# Mutating a nanobody against a cystatin-like protein

The starting design was a nanobody (VHH) of 121 residues with no settled way of sitting on its target, a cystatin-like protein from the bichir family, Polypteridae. The structures and outcomes below are computed predictions that no experiment has checked.

Target sequence, possibly one domain of the full protein: MAYIWPKVGLLLLSGLLSVYCQNPGSPQPVPVNGTDVVNASEFAVQEFNDKYNKDDYIVLQMEILNATQQVVSGLMYYLEVAIQCTYCKKREPINSACTSCNGQKVCHFQVWEQAWLDSIELVKADCPSDWS

Starting nanobody: QVQLVESGGGSVQAGGSLRLSCAASGYIYRHRPMAWFRQAPGKGDERVAVIYPRDGDTNYADSVKGRFTISQDNAKNTVYLQMNSLKPEDTALYYCASISYVNIDPSDYNWGQGTQVTVSS

This is the structural model for those sequences.
Amino acid sequence: MAYIWPKVGLLLLSGLLSVYCQNPGSPQPVPVNGTDVVNASEFAVQEFNDKYNKDDYIVLQMEILNATQQVVSGLMYYLEVAIQCTYCKKREPINSACTSCNGQKVCHFQVWEQAWLDSIELVKADCPSDWS
Amino acid sequence: QVQLVESGGGSVQAGGSLRLSCAASGYIYRHRPMAWFRQAPGKGDERVAVIYPRDGDTNYADSVKGRFTISQDNAKNTVYLQMNSLKPEDTALYYCASISYVNIDPSDYNWGQGTQVTVSS
């Protein structure tokens, strides 16, 4: 298809690599300690507590177990995050009387960020119902 | 790293009012709750107010309910604490913090340096 060919060939005209930035890339592993991954995971846990968590108690992030990133219109993060139950009530001060309990579980979050729009969204939260 | 700078502290007579500001700069965690804490002489830290950015909900310590109001201006990356009907026991170093849900330990918060409030009888 000649039209598709010019898109690939746009590298020849002006070095317009922006076409490749607009196409979805394959998901790629990324370091779990990278600043963007850490921020995406913090956002996901915040949104989980605000929107999905029906308990009076918040959950806390224990560990980011795995992260992959996909170039879309922005960045899609696929996060595997261990969370822990707490005895900390929502909207009360976090202090030494507010401790974790023995339950933990692994959630899968998808976070879509469009940094140029200052936009971030939790598009999927998949958590087991039971604590282990 | 976010940097937090407090301002608006000072001396005031009991019954008076002050408005504190907490300006954020650097990398800004727009989705983290923001809180005001105070440390009075010889006492530990007390969280006096929290604002939650998603829904704008607020929470207050019992000692300040009805007298203090926390608010935010996202365009200026600034959080405010309006303090009315001040009492001598409100005398403290007031500081703001960005709250993290990834740890229970307050040492992982991003803290400001504080602004002194002194309320005289």

Residues are numbered sequentially along each chain, not by an antibody scheme. Every mutation was in the nanobody, and each variant was built on and compared with the template, the best design up to that point.

## I104E

I104E, in CDR3, underperformed the starting design in silico. It exchanged a branched hydrocarbon side chain for a negatively charged one. Neither version docked convincingly, so no particular contact could be blamed.

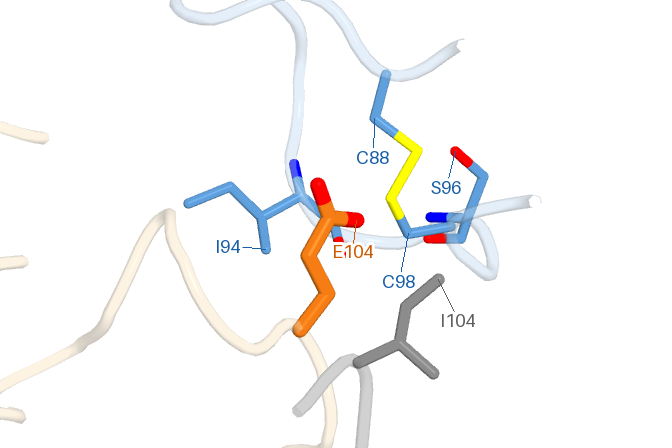
I104E near target C88, I94 and C98, with the old binder laid onto the new pose; in the close-ups, the old side chain is gray, the new one orange and target residues blue. In every panel, a dashed line is a polar contact in that particular model; the text counts only contacts that most of the models share.

## H31D

The predicted effect of H31D, in CDR1, was also negative. A short acid replaced the histidine ring, and the nanobody's placement remained uncertain.

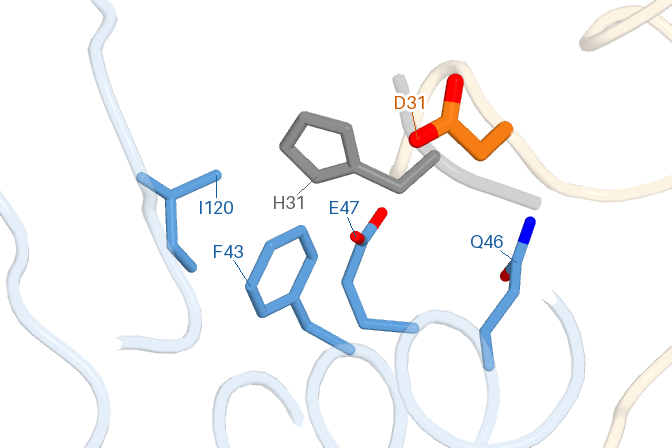
H31D with target F43, Q46, E47 and I120.

## I99A

Trimming a CDR3 isoleucine with I99A gave a variant that underperformed in silico. Alanine offers much less surface for packing, within the nanobody or against a partner, but without a dependable pose the cause stayed open.

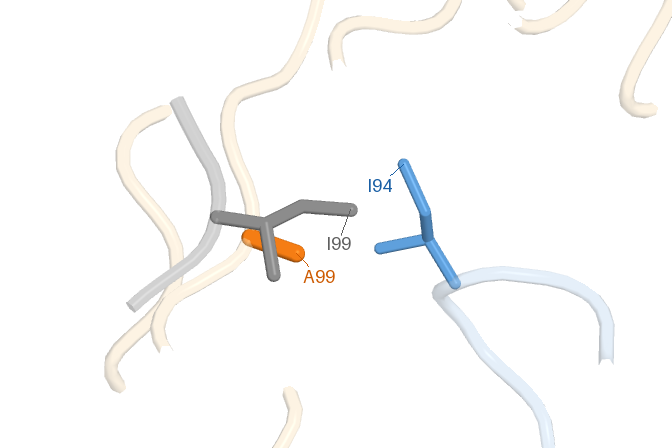
I99A with target I94.

## R32N

R32N, in CDR1, had a negative predicted effect. A long, positive side chain became a short, neutral amide, and again no clear binding mode emerged.

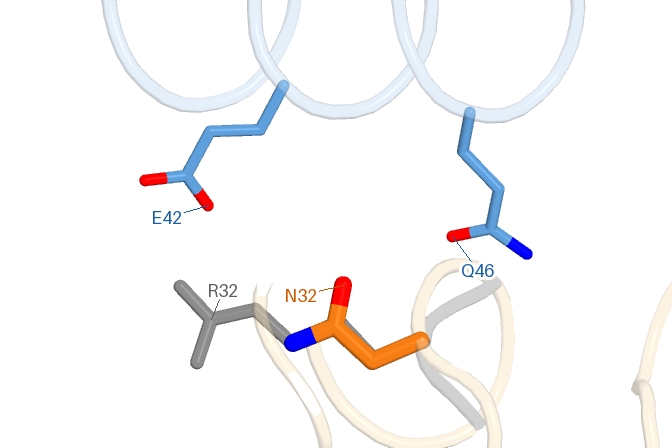
R32N with target E42 and Q46.

## R32E/V102A

The double mutation R32E/V102A underperformed in silico. It reversed the CDR1 charge and shortened a CDR3 side chain, leaving the pose unresolved. Both variants lacking the binder's R32 had now fallen behind, which hinted that the arginine was useful, although V102A could have contributed here.

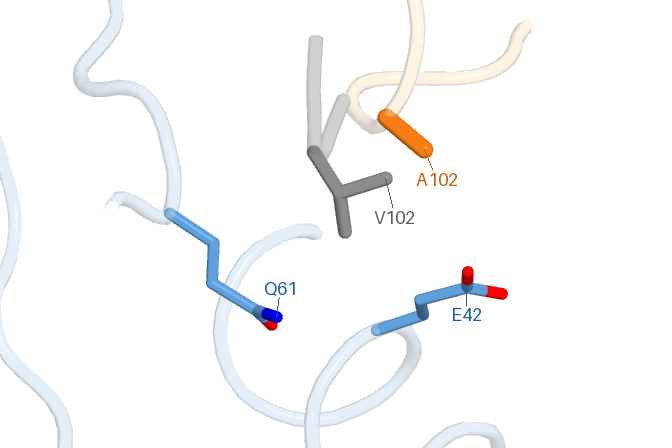
V102A with target E42 and Q61.

## H31Y

H31Y, in CDR1, performed about the same as the template in silico. Tyrosine kept an aromatic ring where aspartate had removed it, which may be why it was better tolerated. There was still no reliable interface against which to check that idea.

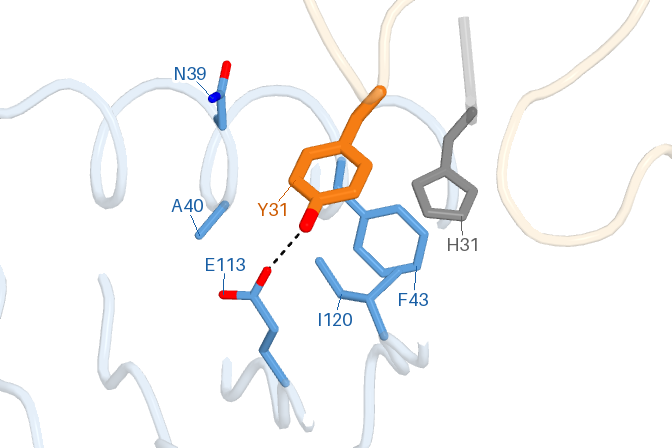
H31Y with target N39, F43, E113 and I120.

## Y27F/S100G

For Y27F/S100G, the predicted effect was negative. Each mutation removed a hydroxyl, in CDR1 and CDR3 respectively, and glycine also tends to loosen a backbone. Their effects could not be separated, and with the docking still uncertain, the starting design remained the template.

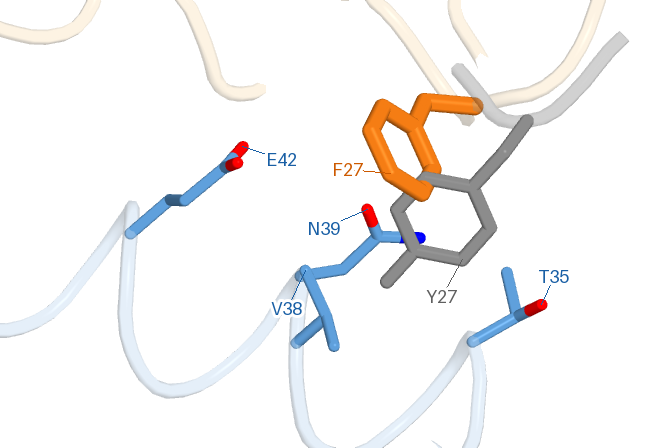
Y27F near target T35, V38, N39 and E42, with the old binder laid onto the new pose.

## P33D

P33D, at the end of CDR1, outperformed the starting design in silico by a wide margin and became the template. The nanobody now had a well-defined pose, yet the new aspartate only grazed Q46 on the target's helix.

So faint a contact does not explain the gain. Proline restricts the backbone and lacks an amide hydrogen, so replacing it may have let the loops settle differently. In the resulting model, the binder's CDR2 met the target's helix and its R91 loop, while CDR3 lay against a strand and neighboring loops.

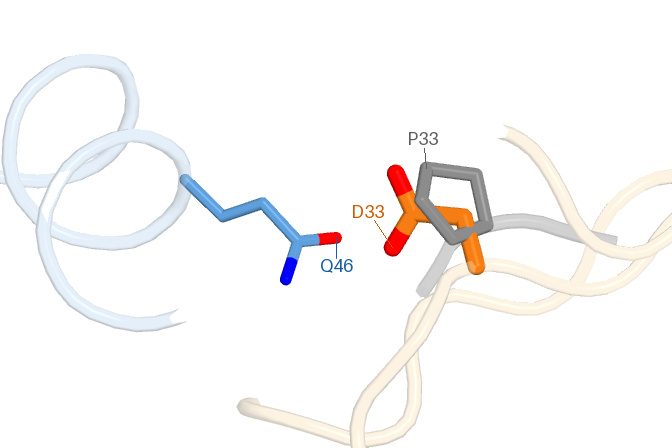
P33D with target Q46.

## D55S

The predicted effect of D55S, in CDR2, was strongly negative. In the template, the binder's D55 formed a salt bridge with target R91. Serine is shorter and uncharged, and with it the nanobody lost its defined pose altogether. That suggested the charge pair helped anchor the whole interface.

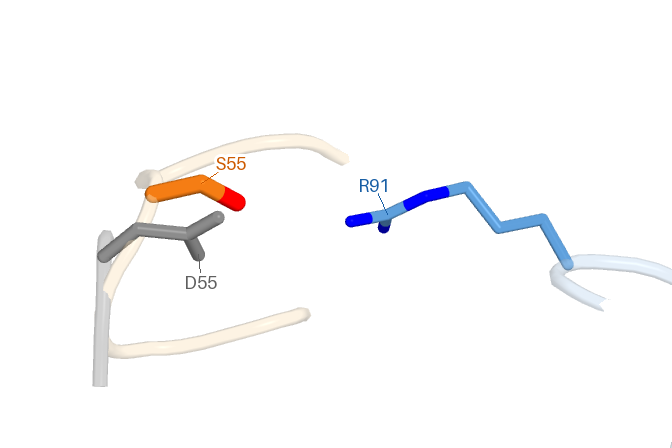
D55S with target R91.

## R54Y/D55Y

R54Y/D55Y, two neighboring CDR2 mutations, underperformed badly in silico. The binder's R54 had lain against target F43 and Q46, hydrogen-bonded to Q46 and formed a salt bridge with D50, despite sitting near the like-charged R91.

Tyrosines could replace neither that salt bridge nor the one from D55, and the placement became unreliable. Since losing the aspartate alone had been very costly, this variant said little about R54 itself.

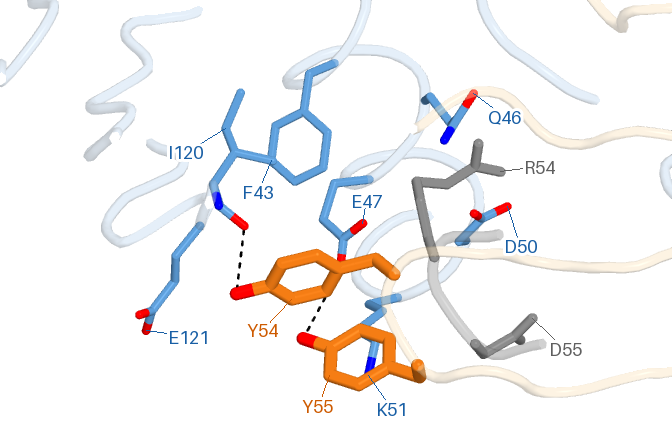
R54Y/D55Y with target F43, Q46, E47 and D50.

## R54K

Even the conservative CDR2 mutation R54K underperformed in silico. The nanobody stayed docked, but the lysine rested against target E47 and gave up the arginine's contacts with F43, Q46 and D50.

The rest of the interface shifted too. The binder's H31 gained hydrogen bonds to target Q46 and the backbone of D118, but its D33 came close to the like-charged D50, and its I104 left T86. Positive charge alone was apparently insufficient: arginine's flat guanidinium group can pack and donate hydrogen bonds in ways that lysine's amine cannot.

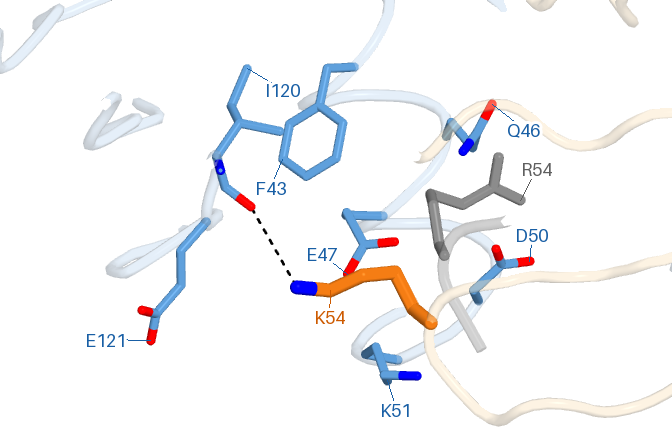
R54K with target F43, Q46, E47 and D50.

## V102T

V102T, in CDR3, had a positive predicted effect and joined P33D in the template. Valine had only brushed target E42, L60 and Q61, whereas threonine packed against Q61, on the strand. Meanwhile, the binder's I104 lost contact with target T86 and S100.

Threonine has nearly the shape of valine, with a hydroxyl in place of a methyl. That plausibly suited a spot beside polar side chains, although no new hydrogen bond appeared.

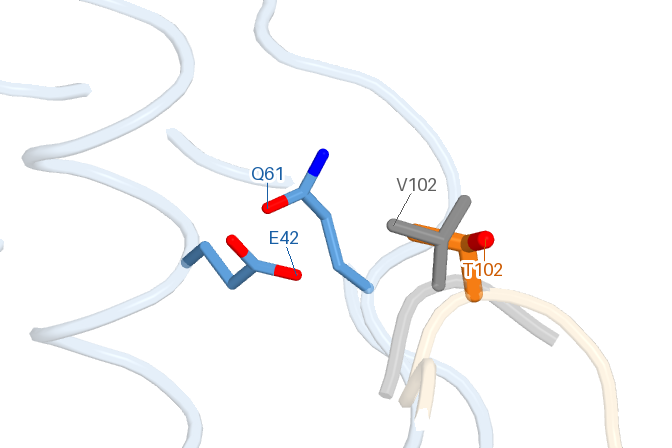
V102T with target E42 and Q61.

## D55W/I104F

D55W/I104F put large aromatic residues into CDR2 and CDR3, and the predicted effect was sharply negative. The template's D55 had paired with target R91, and its I104 had nestled against L60, C88, C98 and T99. The variant had no trustworthy pose.

Phenylalanine may have been too bulky for that patch, but losing the salt bridge could have accounted for the result by itself.

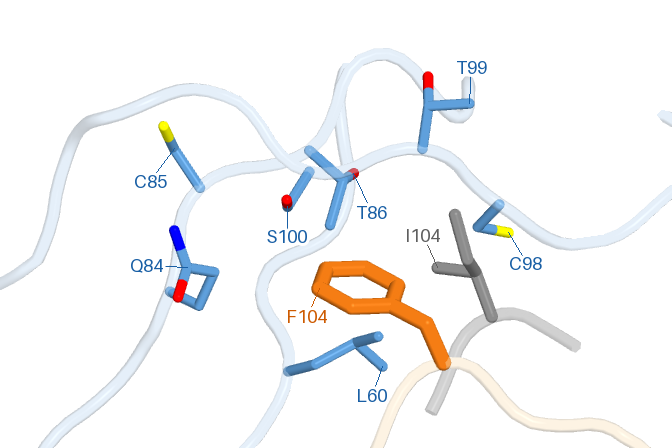
I104F with target L60, T86, C98 and T99.

## Y52E

Y52E, in CDR2, heavily underperformed the template in silico. The tyrosine had packed against target R91 and hydrogen-bonded to its backbone. With glutamate, the pose was no longer well defined.

An acid beside an arginine might look attractive, but glutamate has neither the ring's packing surface nor a hydroxyl to donate a hydrogen bond. It also added negative charge to a loop already carrying D55 and D57.

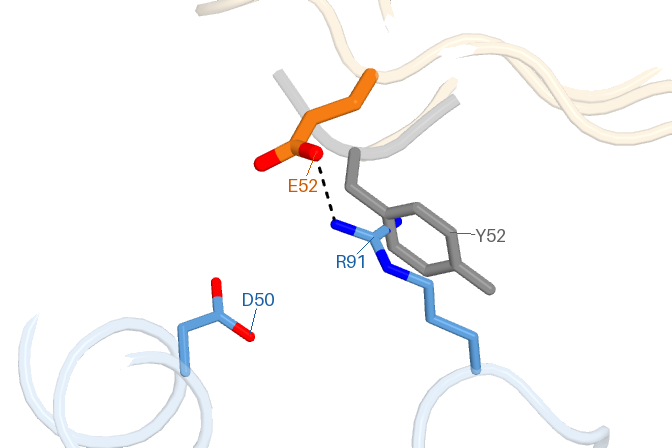
Y52E with target D50 and R91.

## Y101W

Enlarging a CDR3 aromatic with Y101W had a negative predicted effect. Tryptophan still packed against target Q46 and I58, as tyrosine had, but the backbone-to-backbone hydrogen bond with Q61 disappeared. The binder's R54 also lost contact with target F43.

The larger ring may have nudged CDR3 away from the strand. Backbone hydrogen bonds depend on precise geometry, so a small displacement can break one.

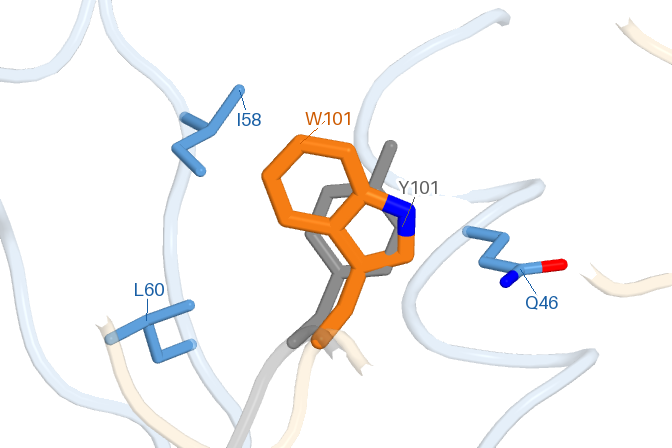
Y101W with target Q46, I58 and L60.

## H31Y/Y52E

H31Y/Y52E, spanning CDR1 and CDR2, underperformed in silico by a large margin. In the template, H31 rested on target F43 and Y52 held R91; the variant could not be placed with confidence.

Y52E alone had done similar damage, so H31Y evidently offered no rescue. Its earlier neutral result came from an undocked design, leaving its own effect at this interface unknown.

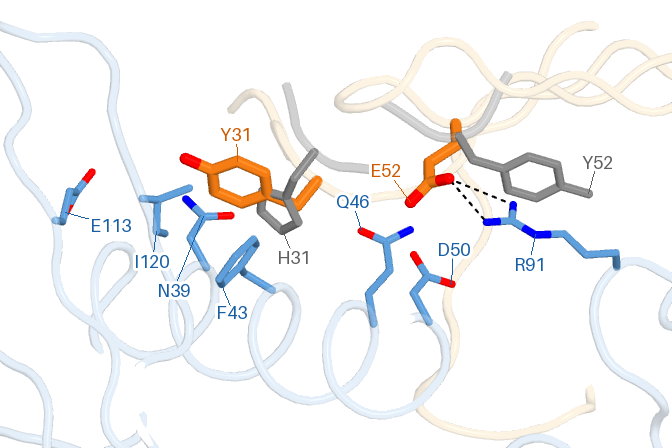
H31Y/Y52E with target N39, F43, D50 and R91.

## N103S/I104V

N103S/I104V shortened two adjacent CDR3 side chains and outperformed the template in silico, replacing it. Serine only skimmed target L60, as asparagine had. Valine gave up isoleucine's contact with L60, kept those with C88, C98 and T99, and added the target's T86 and S100. Elsewhere, the binder's Y29 gained packing against target N39, while its T102 lost the contact with Q61.

The smaller side chains may have let CDR3 sit more snugly against the target's loops. The contacts changed more at position 104, but neither mutation was tried alone, so the credit belonged to the pair.

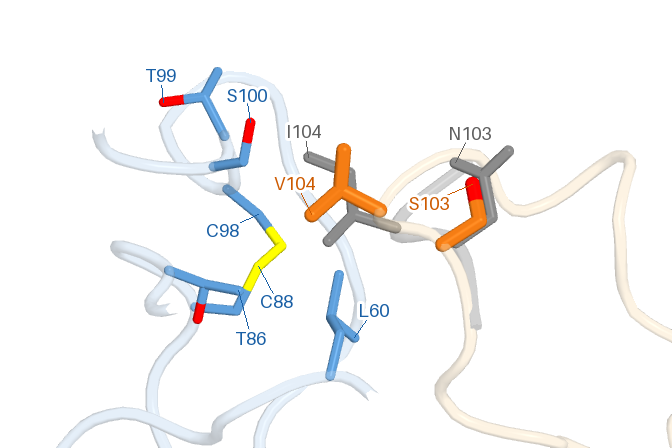
N103S/I104V with target L60, T86, C88, C98, T99 and S100.

## The final design

The best design overall carried P33D/V102T/N103S/I104V. It far outperformed the start in silico and had a confidently modelled interface.

Final nanobody: QVQLVESGGGSVQAGGSLRLSCAASGYIYRHRDMAWFRQAPGKGDERVAVIYPRDGDTNYADSVKGRFTISQDNAKNTVYLQMNSLKPEDTALYYCASISYTSVDPSDYNWGQGTQVTVSS

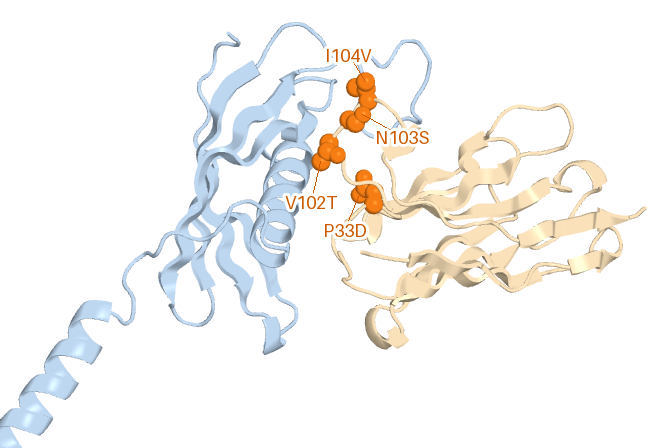
The whole final complex, with the target pale blue, the binder pale orange and side chains that differ from the start as orange spheres.

## What this target wants from a binder

The predictions favor a CDR2 that grips the target's R91 and the nearby helix. That means an acid at binder position 55, tyrosine at 52 for packing and a backbone hydrogen bond, and arginine at 54 to reach target F43, Q46 and D50. In the final model, the binder's D57 also formed a salt bridge with R91.

Along the helix, the modelled CDR1 combined rings with positive charges. The binder's Y27 covered target T35 and N39, its Y29 lay on V38 and N39, and its H31 hydrogen-bonded to N39 while resting on F43. Its R32 paired with target E42, and its R30 with D118 in a loop. These roles rest mainly on the final structure, as does the packing of framework R47 on target P93 and of CDR3's P106 on I94. At position 33, aspartate was strongly favored over proline, probably for an indirect reason.

In CDR3, the predictions favor tyrosine at 101, where it can pack on target Q46 and I58 while keeping its backbone bond to Q61. They prefer threonine to valine at 102, and serine at 103 together with a compact hydrophobic valine at 104, facing the patch around target C88 and C98.

The changes they disfavor most are removing the acid at 55 and replacing the ring at 52 with glutamate. Lysine at 54 and tryptophan at 101 are also best avoided, since even these similar side chains lost specific interactions in the models.